The target is a bacterial SirA-like protein domain-containing protein.

Target sequence: MTQLTADVTLDCTGLACPLPILKLSKAIAGMQPGQIIELIGTDSGSKDDVPAFCQRTNNTLLASREEGGRFIFYVKKGL

Starting antibody Fv, numbered sequentially along each chain: VH: QVQLVQSGAEVKKPGASVKVSCKASGYTFILLLSHWVRQAPGQGLEWMGYIFLKIRRTKYNEKFKGKATMTSDTSASTAYMELSSLRSDDTAVYYCARNLEDSLALKYWGQGTTVTVSS VL: DIVMTQSPSTLSASVGDRVTITCKASQSIYSKLAWYQQKPGKAPKLLISDASTLQSGVPSRFSGSGSGTEFTLTISSLQPDDFATYFCQQAYTSSLTFGQGTKLEIK

Predicted complex (target, then binder):
């Protein structure tokens, strides 16, 4: 995968679920359709929460990765 | 300002059920996460669980699994909690509450709904 | 579950007194601790988040301190409006738990 460039970075390190998804929901509401948000978390519950959020809210999970105890997600705001 | 307005007091007989509502108002951007907290007469606060309204993801305190059912109506900015098979020890004030953006501290509280279960 | 234990359960004090209430967690919650005030017939009011962050509109005579497993709420000069029940709450895990409460009474 070539480099993804996020329009917004949302740092949720140290936050327990469901706080990362609450913050993601608020941040996306202020974005324009097609923009990409990078979500960084440390609670493994995000691995289930982020896909569920995208499915329910018509947003696209473009990529995710796990690195050194961090869970990183790239979400594109839908139309 | 966020305001949480709960449904009115209820008096029930043992074995009945009750559904409490909590409507958020004051902004078009509402917190989609609602906590429920119980307080029996003269007692402390007990967290019952939360519902993430937008995706209907729930977490229950184990004590209340099978007793409480949390649901939501996102278009009405309303969370619900149904208590089934009521017993006299379910008599309590039931609060809805909302946490801060960066903390699970509960900043906003409804006025409480008194549920009285008596024969 | 993280057990939160408050002490004392009841505290009698006079207007002007310095009051300290303690809260102990059964495991480290870092600084993820909240304090609430509750008056009879009213919903709890958040006073302090993150152990020491005073909420808007809360009088400066209230302060919080501590980290790890031990936390304190201090009222530097007790006022008549401060007679109430106080609760701590851990905000470290999503399975929230409260202390049992401390009733602050007029002496």

All structures and outcomes described here are a model's predictions rather than measurements, and real binding may differ.

## Design 1: heavy-chain position 103

Heavy-chain Ser103, in CDR-H3, only grazed target Leu19. With the mutation Ser103 to Arg, the modelled interface was essentially unchanged, so the starting antibody remained the working design. The arginine made no better contact with Leu19. Elsewhere, heavy-chain Glu101 and Asp102 lost their salt bridges to target Lys23, perhaps offset by new packing on target Leu22 and a hydrogen bond from light-chain Ser94 to the backbone of target Cys17.

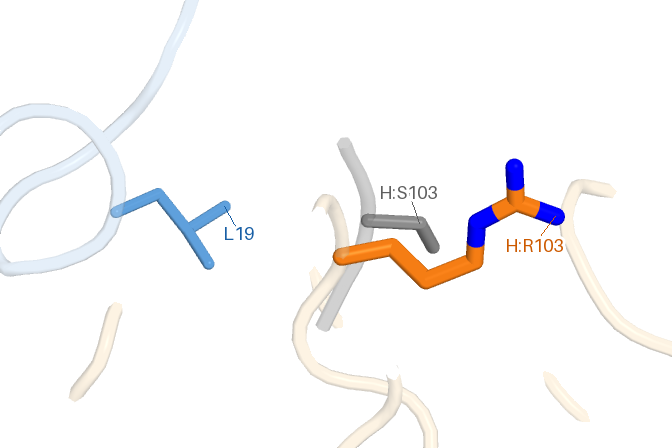
Heavy-chain Ser103 to Arg beside target Leu19, with the old side chain in gray, the new one in orange and the target in blue. These views use one predicted model apiece and draw its polar contacts as dashes; the text counts only contacts that most of the models share.

## Design 2: heavy-chain position 31

Heavy-chain Leu31 to Phe changed a CDR-H1 residue that had only brushed target Leu22. The modelled interface improved, and this became the working design. Phe31 lay against Ser25, Lys26 and Ala29 on a target helix, while heavy-chain Leu33 and Phe52 gained contact with target Leu22. The broad ring probably covered helix surface that leucine had left open.

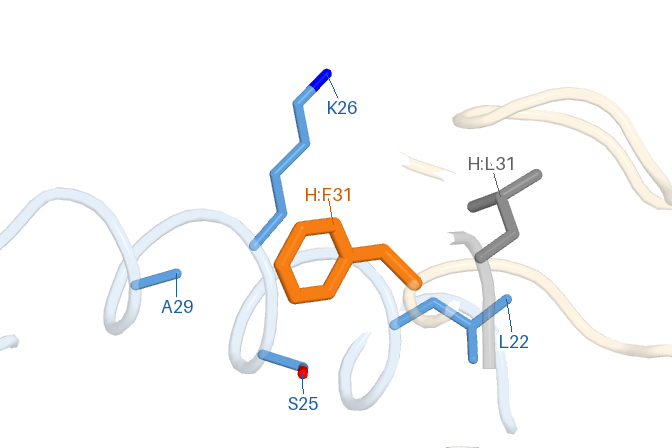
Heavy-chain Leu31 to Phe, with target Leu22, Ser25, Lys26 and Ala29.

## Design 3: heavy-chain positions 31, 56, 57 and 103

This design combined heavy-chain Phe31 to Tyr, Arg56 to Gly, Arg57 to Leu and Ser103 to Gly. Phe31 had covered target Ser25, Lys26 and Ala29, Arg57 had formed a salt bridge with target Asp49, and the others were peripheral. The modelled interface neither improved nor deteriorated, and the mutations were not kept. Tyr31 still met Ser25 and Lys26, but Leu57 could not pair with Asp49. That salt bridge may be dispensable, although the other mutations could have masked its loss.

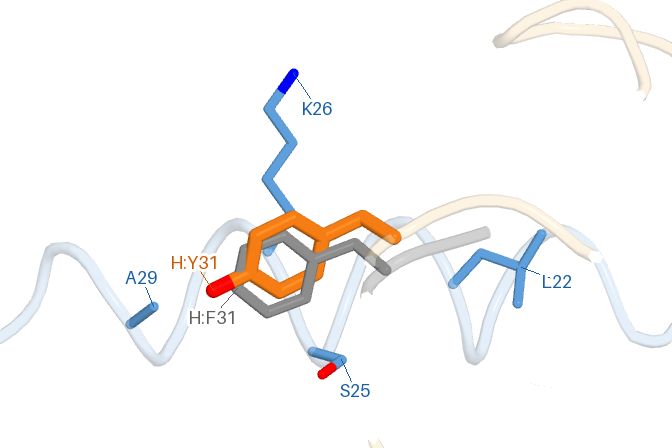
Heavy-chain Phe31 to Tyr, with target Leu22, Ser25, Lys26 and Ala29.

## Design 4: heavy-chain position 31

Heavy-chain Phe31 to Val replaced the ring lying on target Ser25, Lys26 and Ala29. The modelled interface deteriorated, so Phe31 stayed. Valine made no lasting contact with the target. Hydrophobicity alone was apparently not enough here, since this short, branched side chain did not reach the helix.

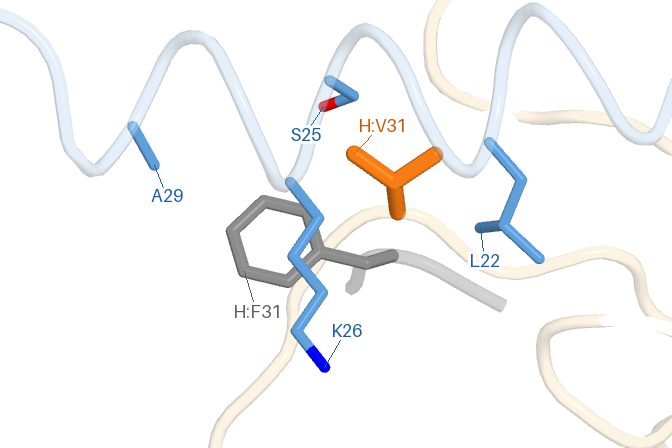
Heavy-chain Phe31 to Val, with target Leu22, Ser25, Lys26 and Ala29.

## Design 5: heavy-chain 57 and light-chain 94

Heavy-chain Arg57 to Lys, in CDR-H2, came with light-chain Ser94 to Gly, in CDR-L3. The arginine had paired with target Asp49, and the serine had skimmed target Cys17 and Pro18. Together they improved the modelled interface, and both entered the working design. Lys57 preserved the positive charge and the salt bridge, while Gly94 made only faint contact with Cys17. Such similar contacts do not explain the gain or show which mutation supplied it.

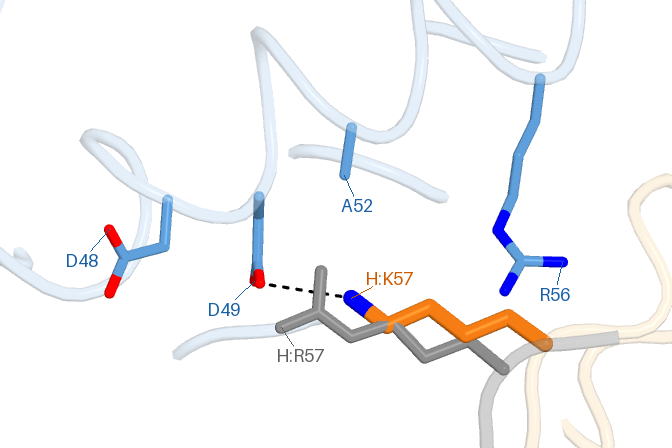
Heavy-chain Arg57 to Lys, with target Asp48, Asp49, Ala52 and Arg56.

## Design 6: heavy-chain position 100

Heavy-chain Leu100 to Pro altered a CDR-H3 residue in marginal contact with target Leu19. The modelled interface deteriorated, and the working design kept leucine. Proline touched Leu19 just as lightly, so the contacts offer no explanation. Its restricted backbone may have suited the loop poorly in this sequence context.

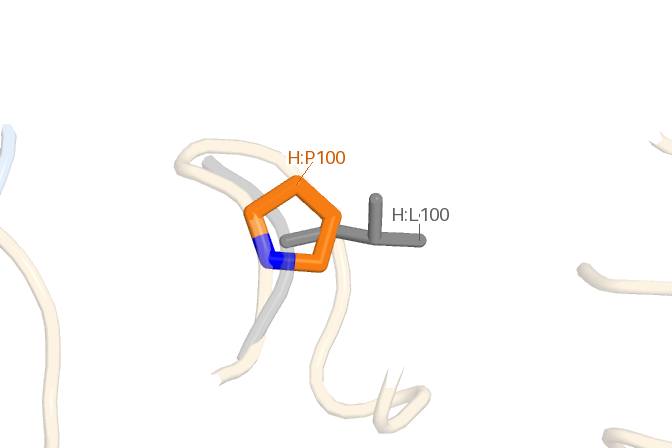
Heavy-chain Leu100 to Pro, with no target residue near enough to be drawn.

## Design 7: heavy-chain position 104

In CDR-H3, heavy-chain Leu104 rested on target Leu19. Leu104 to Phe left the modelled interface about as good as before and was not adopted here. The ring reached target Pro18 as well as Leu19, and heavy-chain Asp102 packed against target Lys23, but a backbone hydrogen bond between heavy-chain Ile55 and target Arg56 disappeared. The gains and the loss may have cancelled.

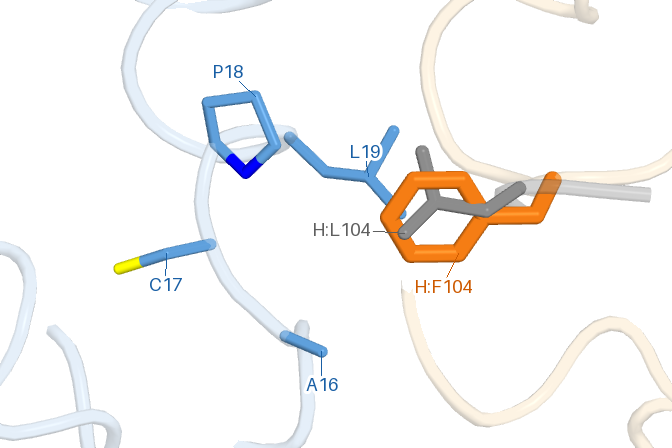
Heavy-chain Leu104 to Phe, with target Ala16, Cys17, Pro18 and Leu19.

## Design 8: heavy-chain position 56

Heavy-chain Arg56 to Ser shortened a CDR-H2 side chain that had scarcely met the target's own Arg56. The modelled interface held steady, and the working design stayed as it was. Serine was equally peripheral, which suggests that neither length nor charge mattered much at this position.

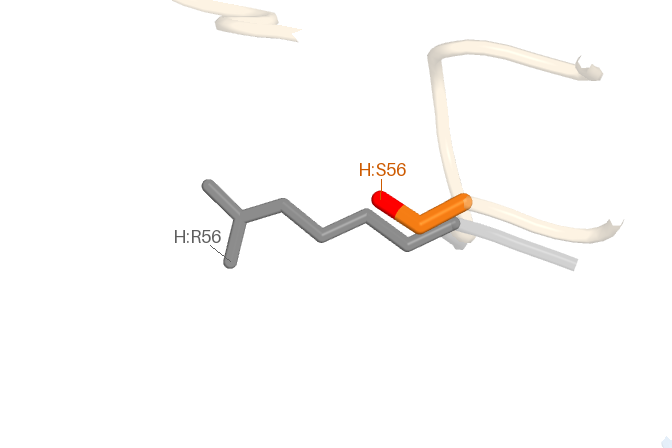
Heavy-chain Arg56 to Ser, with no target residue near enough to be drawn.

## Design 9: heavy-chain position 52

Heavy-chain Phe52 to Gln replaced a CDR-H2 ring seated against target Ile21, Leu22 and Ser25. With this mutation the modelled interface deteriorated, and Phe52 was retained. Glutamine held on to Leu22 alone. A flexible, polar side chain was probably a poor substitute for a ring that could span the neighbouring hydrophobic residues of this helix.

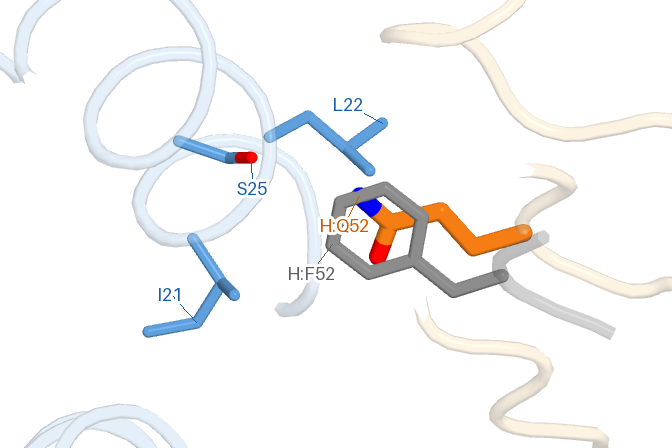
Heavy-chain Phe52 to Gln, with target Ile21, Leu22 and Ser25.

## Design 10: heavy-chain 56, 100 and 104, light-chain 94

Heavy-chain Arg56 to Ser, Leu100 to Pro and Leu104 to Phe were combined with light-chain Gly94 to Ser. Of the old residues, only Leu104 had made substantial contact, with target Leu19. The modelled interface improved, and all four mutations were carried forward.

Phe104 now covered target Ala16, Pro18 and Leu19, while the other new residues touched the target only lightly. Heavy-chain Glu101 gained packing on target Lys23, which lost its salt bridge to heavy-chain Asp102. Taken singly, the heavy-chain mutations had been neutral or harmful, so context seems to have mattered. Proline may have shaped the loop to suit the ring, but no single mutation can be credited.

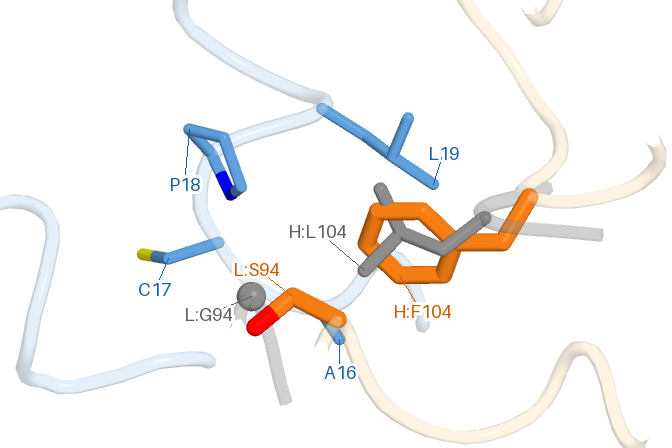
Heavy-chain Leu104 to Phe and light-chain Gly94 to Ser, with target Ala16, Cys17, Pro18 and Leu19.

## Design 11: heavy-chain position 104

Heavy-chain Phe104 to Tyr added a hydroxyl to the ring lying on target Ala16, Pro18 and Leu19. The modelled interface deteriorated sharply, and the mutation was discarded. Tyrosine formed a hydrogen bond to the backbone of target Cys17 but no longer packed on Pro18, and heavy-chain Phe31 lost its packing on target Lys26 and Ala29. Accommodating the hydroxyl may have shifted the antibody at a cost that the hydrogen bond could not repay.

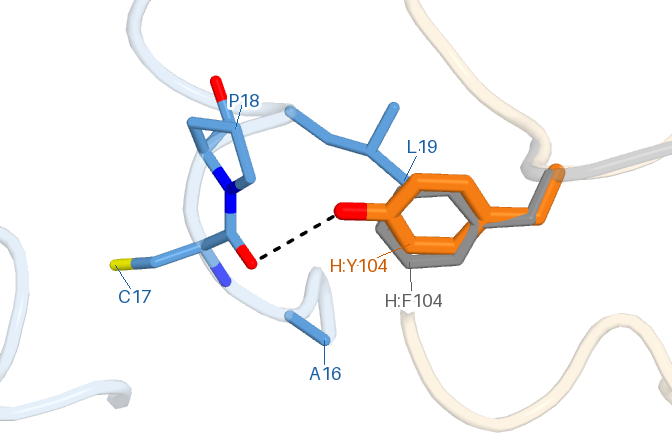
Heavy-chain Phe104 to Tyr, with target Ala16, Cys17, Pro18 and Leu19.

## Design 12: heavy-chain position 31

Heavy-chain Phe31 to Gln put an amide in place of the ring contacting target Ser25, Lys26 and Ala29. There was little change in the quality of the modelled interface, and Phe31 stayed. Gln31 formed a hydrogen bond with Ser25, and CDR-H2 contacts rearranged somewhat. Unlike leucine and valine, glutamine engaged Ser25, so a polar contact could apparently stand in for aromatic packing.

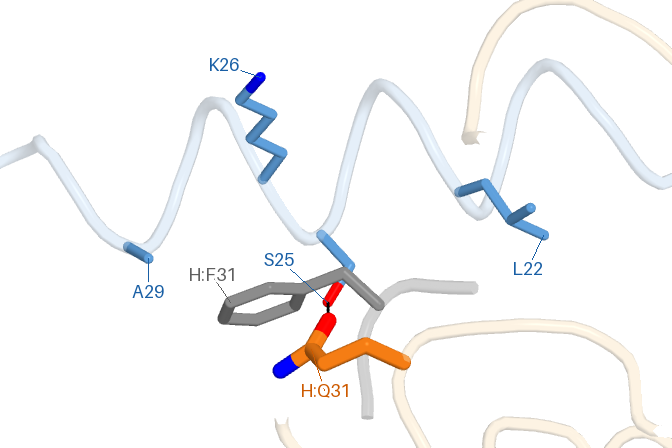
Heavy-chain Phe31 to Gln, with target Leu22, Ser25, Lys26 and Ala29.

## Design 13: heavy-chain positions 27, 33, 52 and 101

The heavy-chain mutations were Tyr27 to Phe, Leu33 to Ala, Phe52 to Tyr and Glu101 to Met. Tyr27 had made no consistent contact, but Leu33 had touched target Pro18 and Leu22, and Phe52 target Ile21 and Leu22. Glu101 had lain along target Leu22 and Lys23 and formed a salt bridge with target Lys26.

The modelled interface deteriorated greatly, and none of the mutations was kept. The antibody could not be placed reliably, leaving its new contacts unknown. Trimming Leu33 and removing the charge of Glu101 are plausible causes, though neither was tested alone.

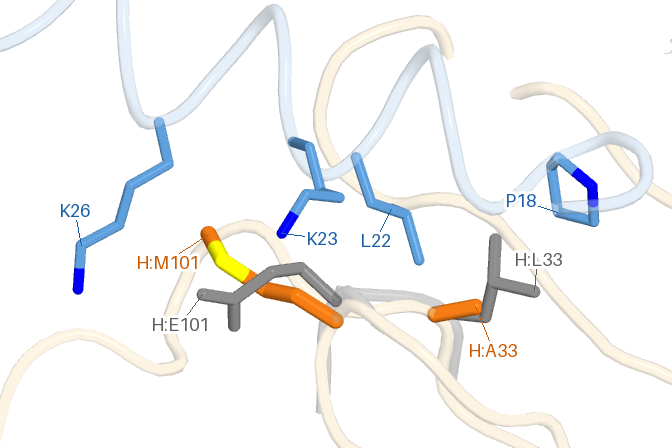
Heavy-chain Glu101 to Met and Leu33 to Ala, with target Pro18, Leu22, Lys23 and Lys26.

## Design 14: heavy-chain position 104

Heavy-chain Phe104 to Val put a small side chain where the ring had met target Ala16, Pro18 and Leu19. A large deterioration of the modelled interface followed, so Phe104 remained. The predicted arrangement was too uncertain for contacts to be read. Valine was probably too short to fill a space that leucine and phenylalanine could both reach.

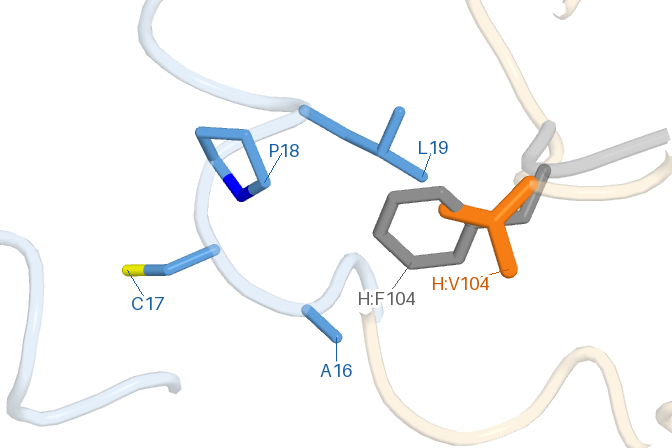
Heavy-chain Phe104 to Val, with target Ala16, Cys17, Pro18 and Leu19.

## Design 15: heavy-chain 31, 57 and 104, light-chain 31

Heavy-chain Phe31 to Gln, Lys57 to Leu and Phe104 to Leu accompanied light-chain Ser31 to Lys, in CDR-L1. Phe31 had covered the helix around target Ser25, Lys57 had paired with target Asp49, and Phe104 had spanned target Ala16, Pro18 and Leu19. The serine had no stable contact.

The modelled interface deteriorated, and the set was dropped. Gln31 hydrogen-bonded to Ser25 and touched target Lys26, but Leu57 gave up the salt bridge, Leu104 retained only Leu19, and light-chain Lys31 found no partner. The losses at 57 and 104 may together have outweighed new hydrogen bonds from CDR-H2.

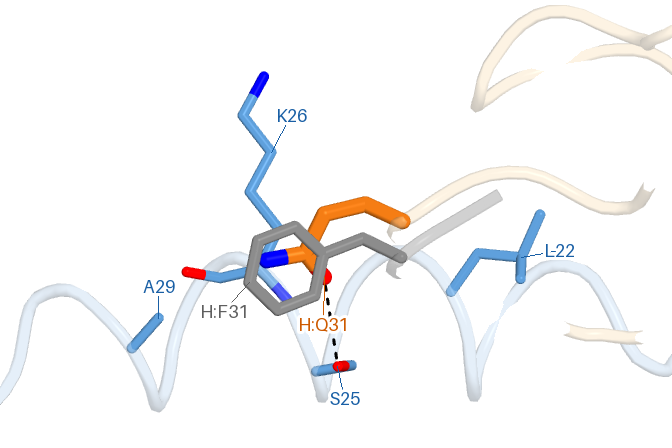
Heavy-chain Phe31 to Gln, with target Leu22, Ser25, Lys26 and Ala29.

## Design 16: heavy-chain position 54

Heavy-chain Lys54 to Asn changed a CDR-H2 residue that had leaned on target Thr57. The modelled interface improved, and Asn54 joined the working design. It hydrogen-bonded to target Ser25 and packed against target Phe53. Nearby in the heavy chain, Phe52 reached target Pro18, Ile55 reached target Ile21, and Leu53 gained a backbone hydrogen bond with target Arg56, although some packing on target Lys26 and Arg56 was lost. The short, neutral amide probably let the loop settle more snugly against the helices.

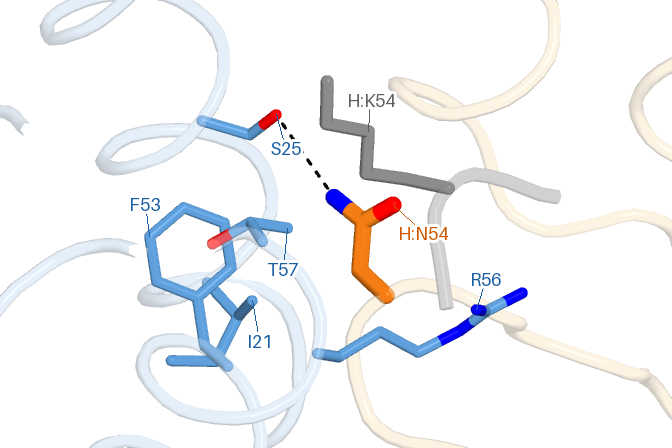
Heavy-chain Lys54 to Asn, with target Ile21, Ser25, Phe53, Arg56 and Thr57.

## Design 17: heavy-chain positions 52 and 54

Heavy-chain Phe52 to Tyr was paired with Asn54 to Tyr. Phe52 had contacted target Pro18, Ile21 and Leu22, and Asn54 target Ser25 and Phe53. The modelled interface deteriorated, and neither mutation was retained. Tyr52 took over the hydrogen bond to Ser25 but lost Pro18, while Tyr54 lay against Ser25, Phe53 and target Thr57. Heavy-chain Leu53 lost its bond to target Arg56, and heavy-chain Ile55 its packing on Ile21, suggesting that the added bulk displaced the loop.

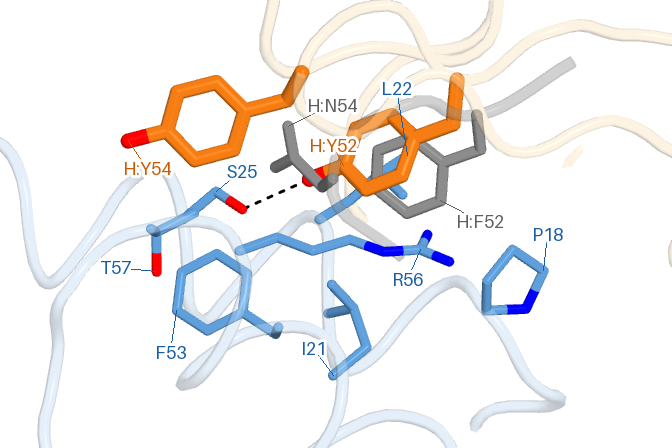
Heavy-chain Asn54 to Tyr and Phe52 to Tyr, with target Pro18, Ile21, Leu22, Ser25, Phe53, Arg56 and Thr57.

## Design 18: heavy-chain positions 54, 57, 101 and 104

This design carried heavy-chain Asn54 to Tyr, Lys57 to Leu, Glu101 to Asp and Phe104 to Leu. Asn54 had engaged target Ser25 and Phe53, while Lys57 by now only grazed target Asp49. Glu101 had contacted target Leu22, Lys23 and Lys26, and Phe104 target Ala16, Pro18 and Leu19.

The modelled interface deteriorated, leaving the working design in place. Tyr54 touched Ser25 without a hydrogen bond, Leu57 was peripheral, and Leu104 met only Leu19. Asp101 formed its salt bridge with Lys23 instead of Lys26 and no longer packed on Leu22. Thinner packing at several sites probably contributed, but the effects cannot be separated.

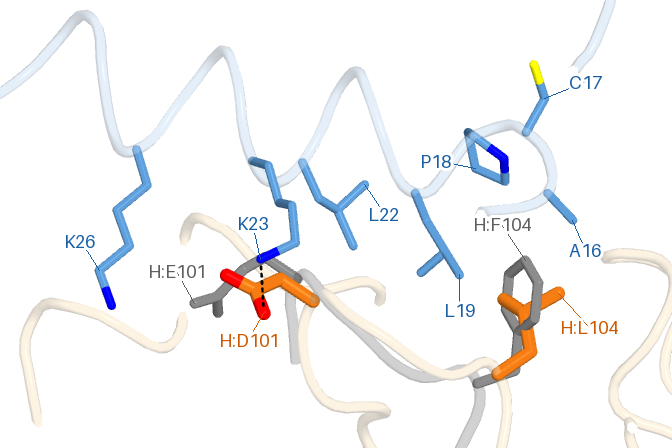
Heavy-chain Glu101 to Asp and Phe104 to Leu, with target Ala16, Cys17, Pro18, Leu19, Leu22, Lys23 and Lys26.

## What the predictions favor

Design 16 ranked best overall, with a confidently modelled interface that was greatly improved over the start. It differed from the starting antibody by heavy-chain Phe31, Asn54, Ser56, Lys57, Pro100 and Phe104, its light chain having returned to the original sequence.

Sequence of design 16: VH: QVQLVQSGAEVKKPGASVKVSCKASGYTFIFLLSHWVRQAPGQGLEWMGYIFLNISKTKYNEKFKGKATMTSDTSASTAYMELSSLRSDDTAVYYCARNPEDSFALKYWGQGTTVTVSS VL: DIVMTQSPSTLSASVGDRVTITCKASQSIYSKLAWYQQKPGKAPKLLISDASTLQSGVPSRFSGSGSGTEFTLTISSLQPDDFATYFCQQAYTSSLTFGQGTKLEIK

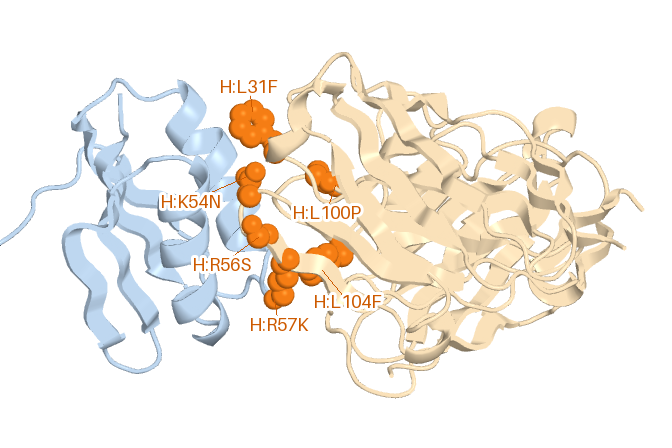
The whole final complex, with the target in pale blue, the antibody in pale orange and the side chains that differ from the start as orange spheres.

The predictions favor a binder that covers the hydrophobic patch of target Pro18, Leu19, Ile21 and Leu22. Heavy-chain Leu33, Tyr50, Phe52 and Phe104 did this, with Ile55 extending the cover to target Ala52 and Phe53. Phenylalanine was the preferred residue at 52. It also suited 104, although its advantage over leucine appeared only alongside other mutations.

Around this patch, the predictions favor side chains of the right reach. On the heavy chain, that means a ring or a glutamine at 31 that meets target Ser25, and a compact asparagine at 54 that hydrogen-bonds to the same serine. Glutamate probably suits 101, where it paired with target Lys26, though it was never changed alone. Heavy-chain positions 56 and 103 appeared tolerant, and the salt bridges to target Lys23 and Asp49 were absent from the best design.

The substitutions to avoid, as modelled, are valine at heavy-chain 31 or 104, glutamine at 52, and tyrosine at 104, where a new hydrogen bond came with lost packing. Heavy-chain Pro100 calls for caution, since it was unfavorable alone and was carried forward only as part of a combination.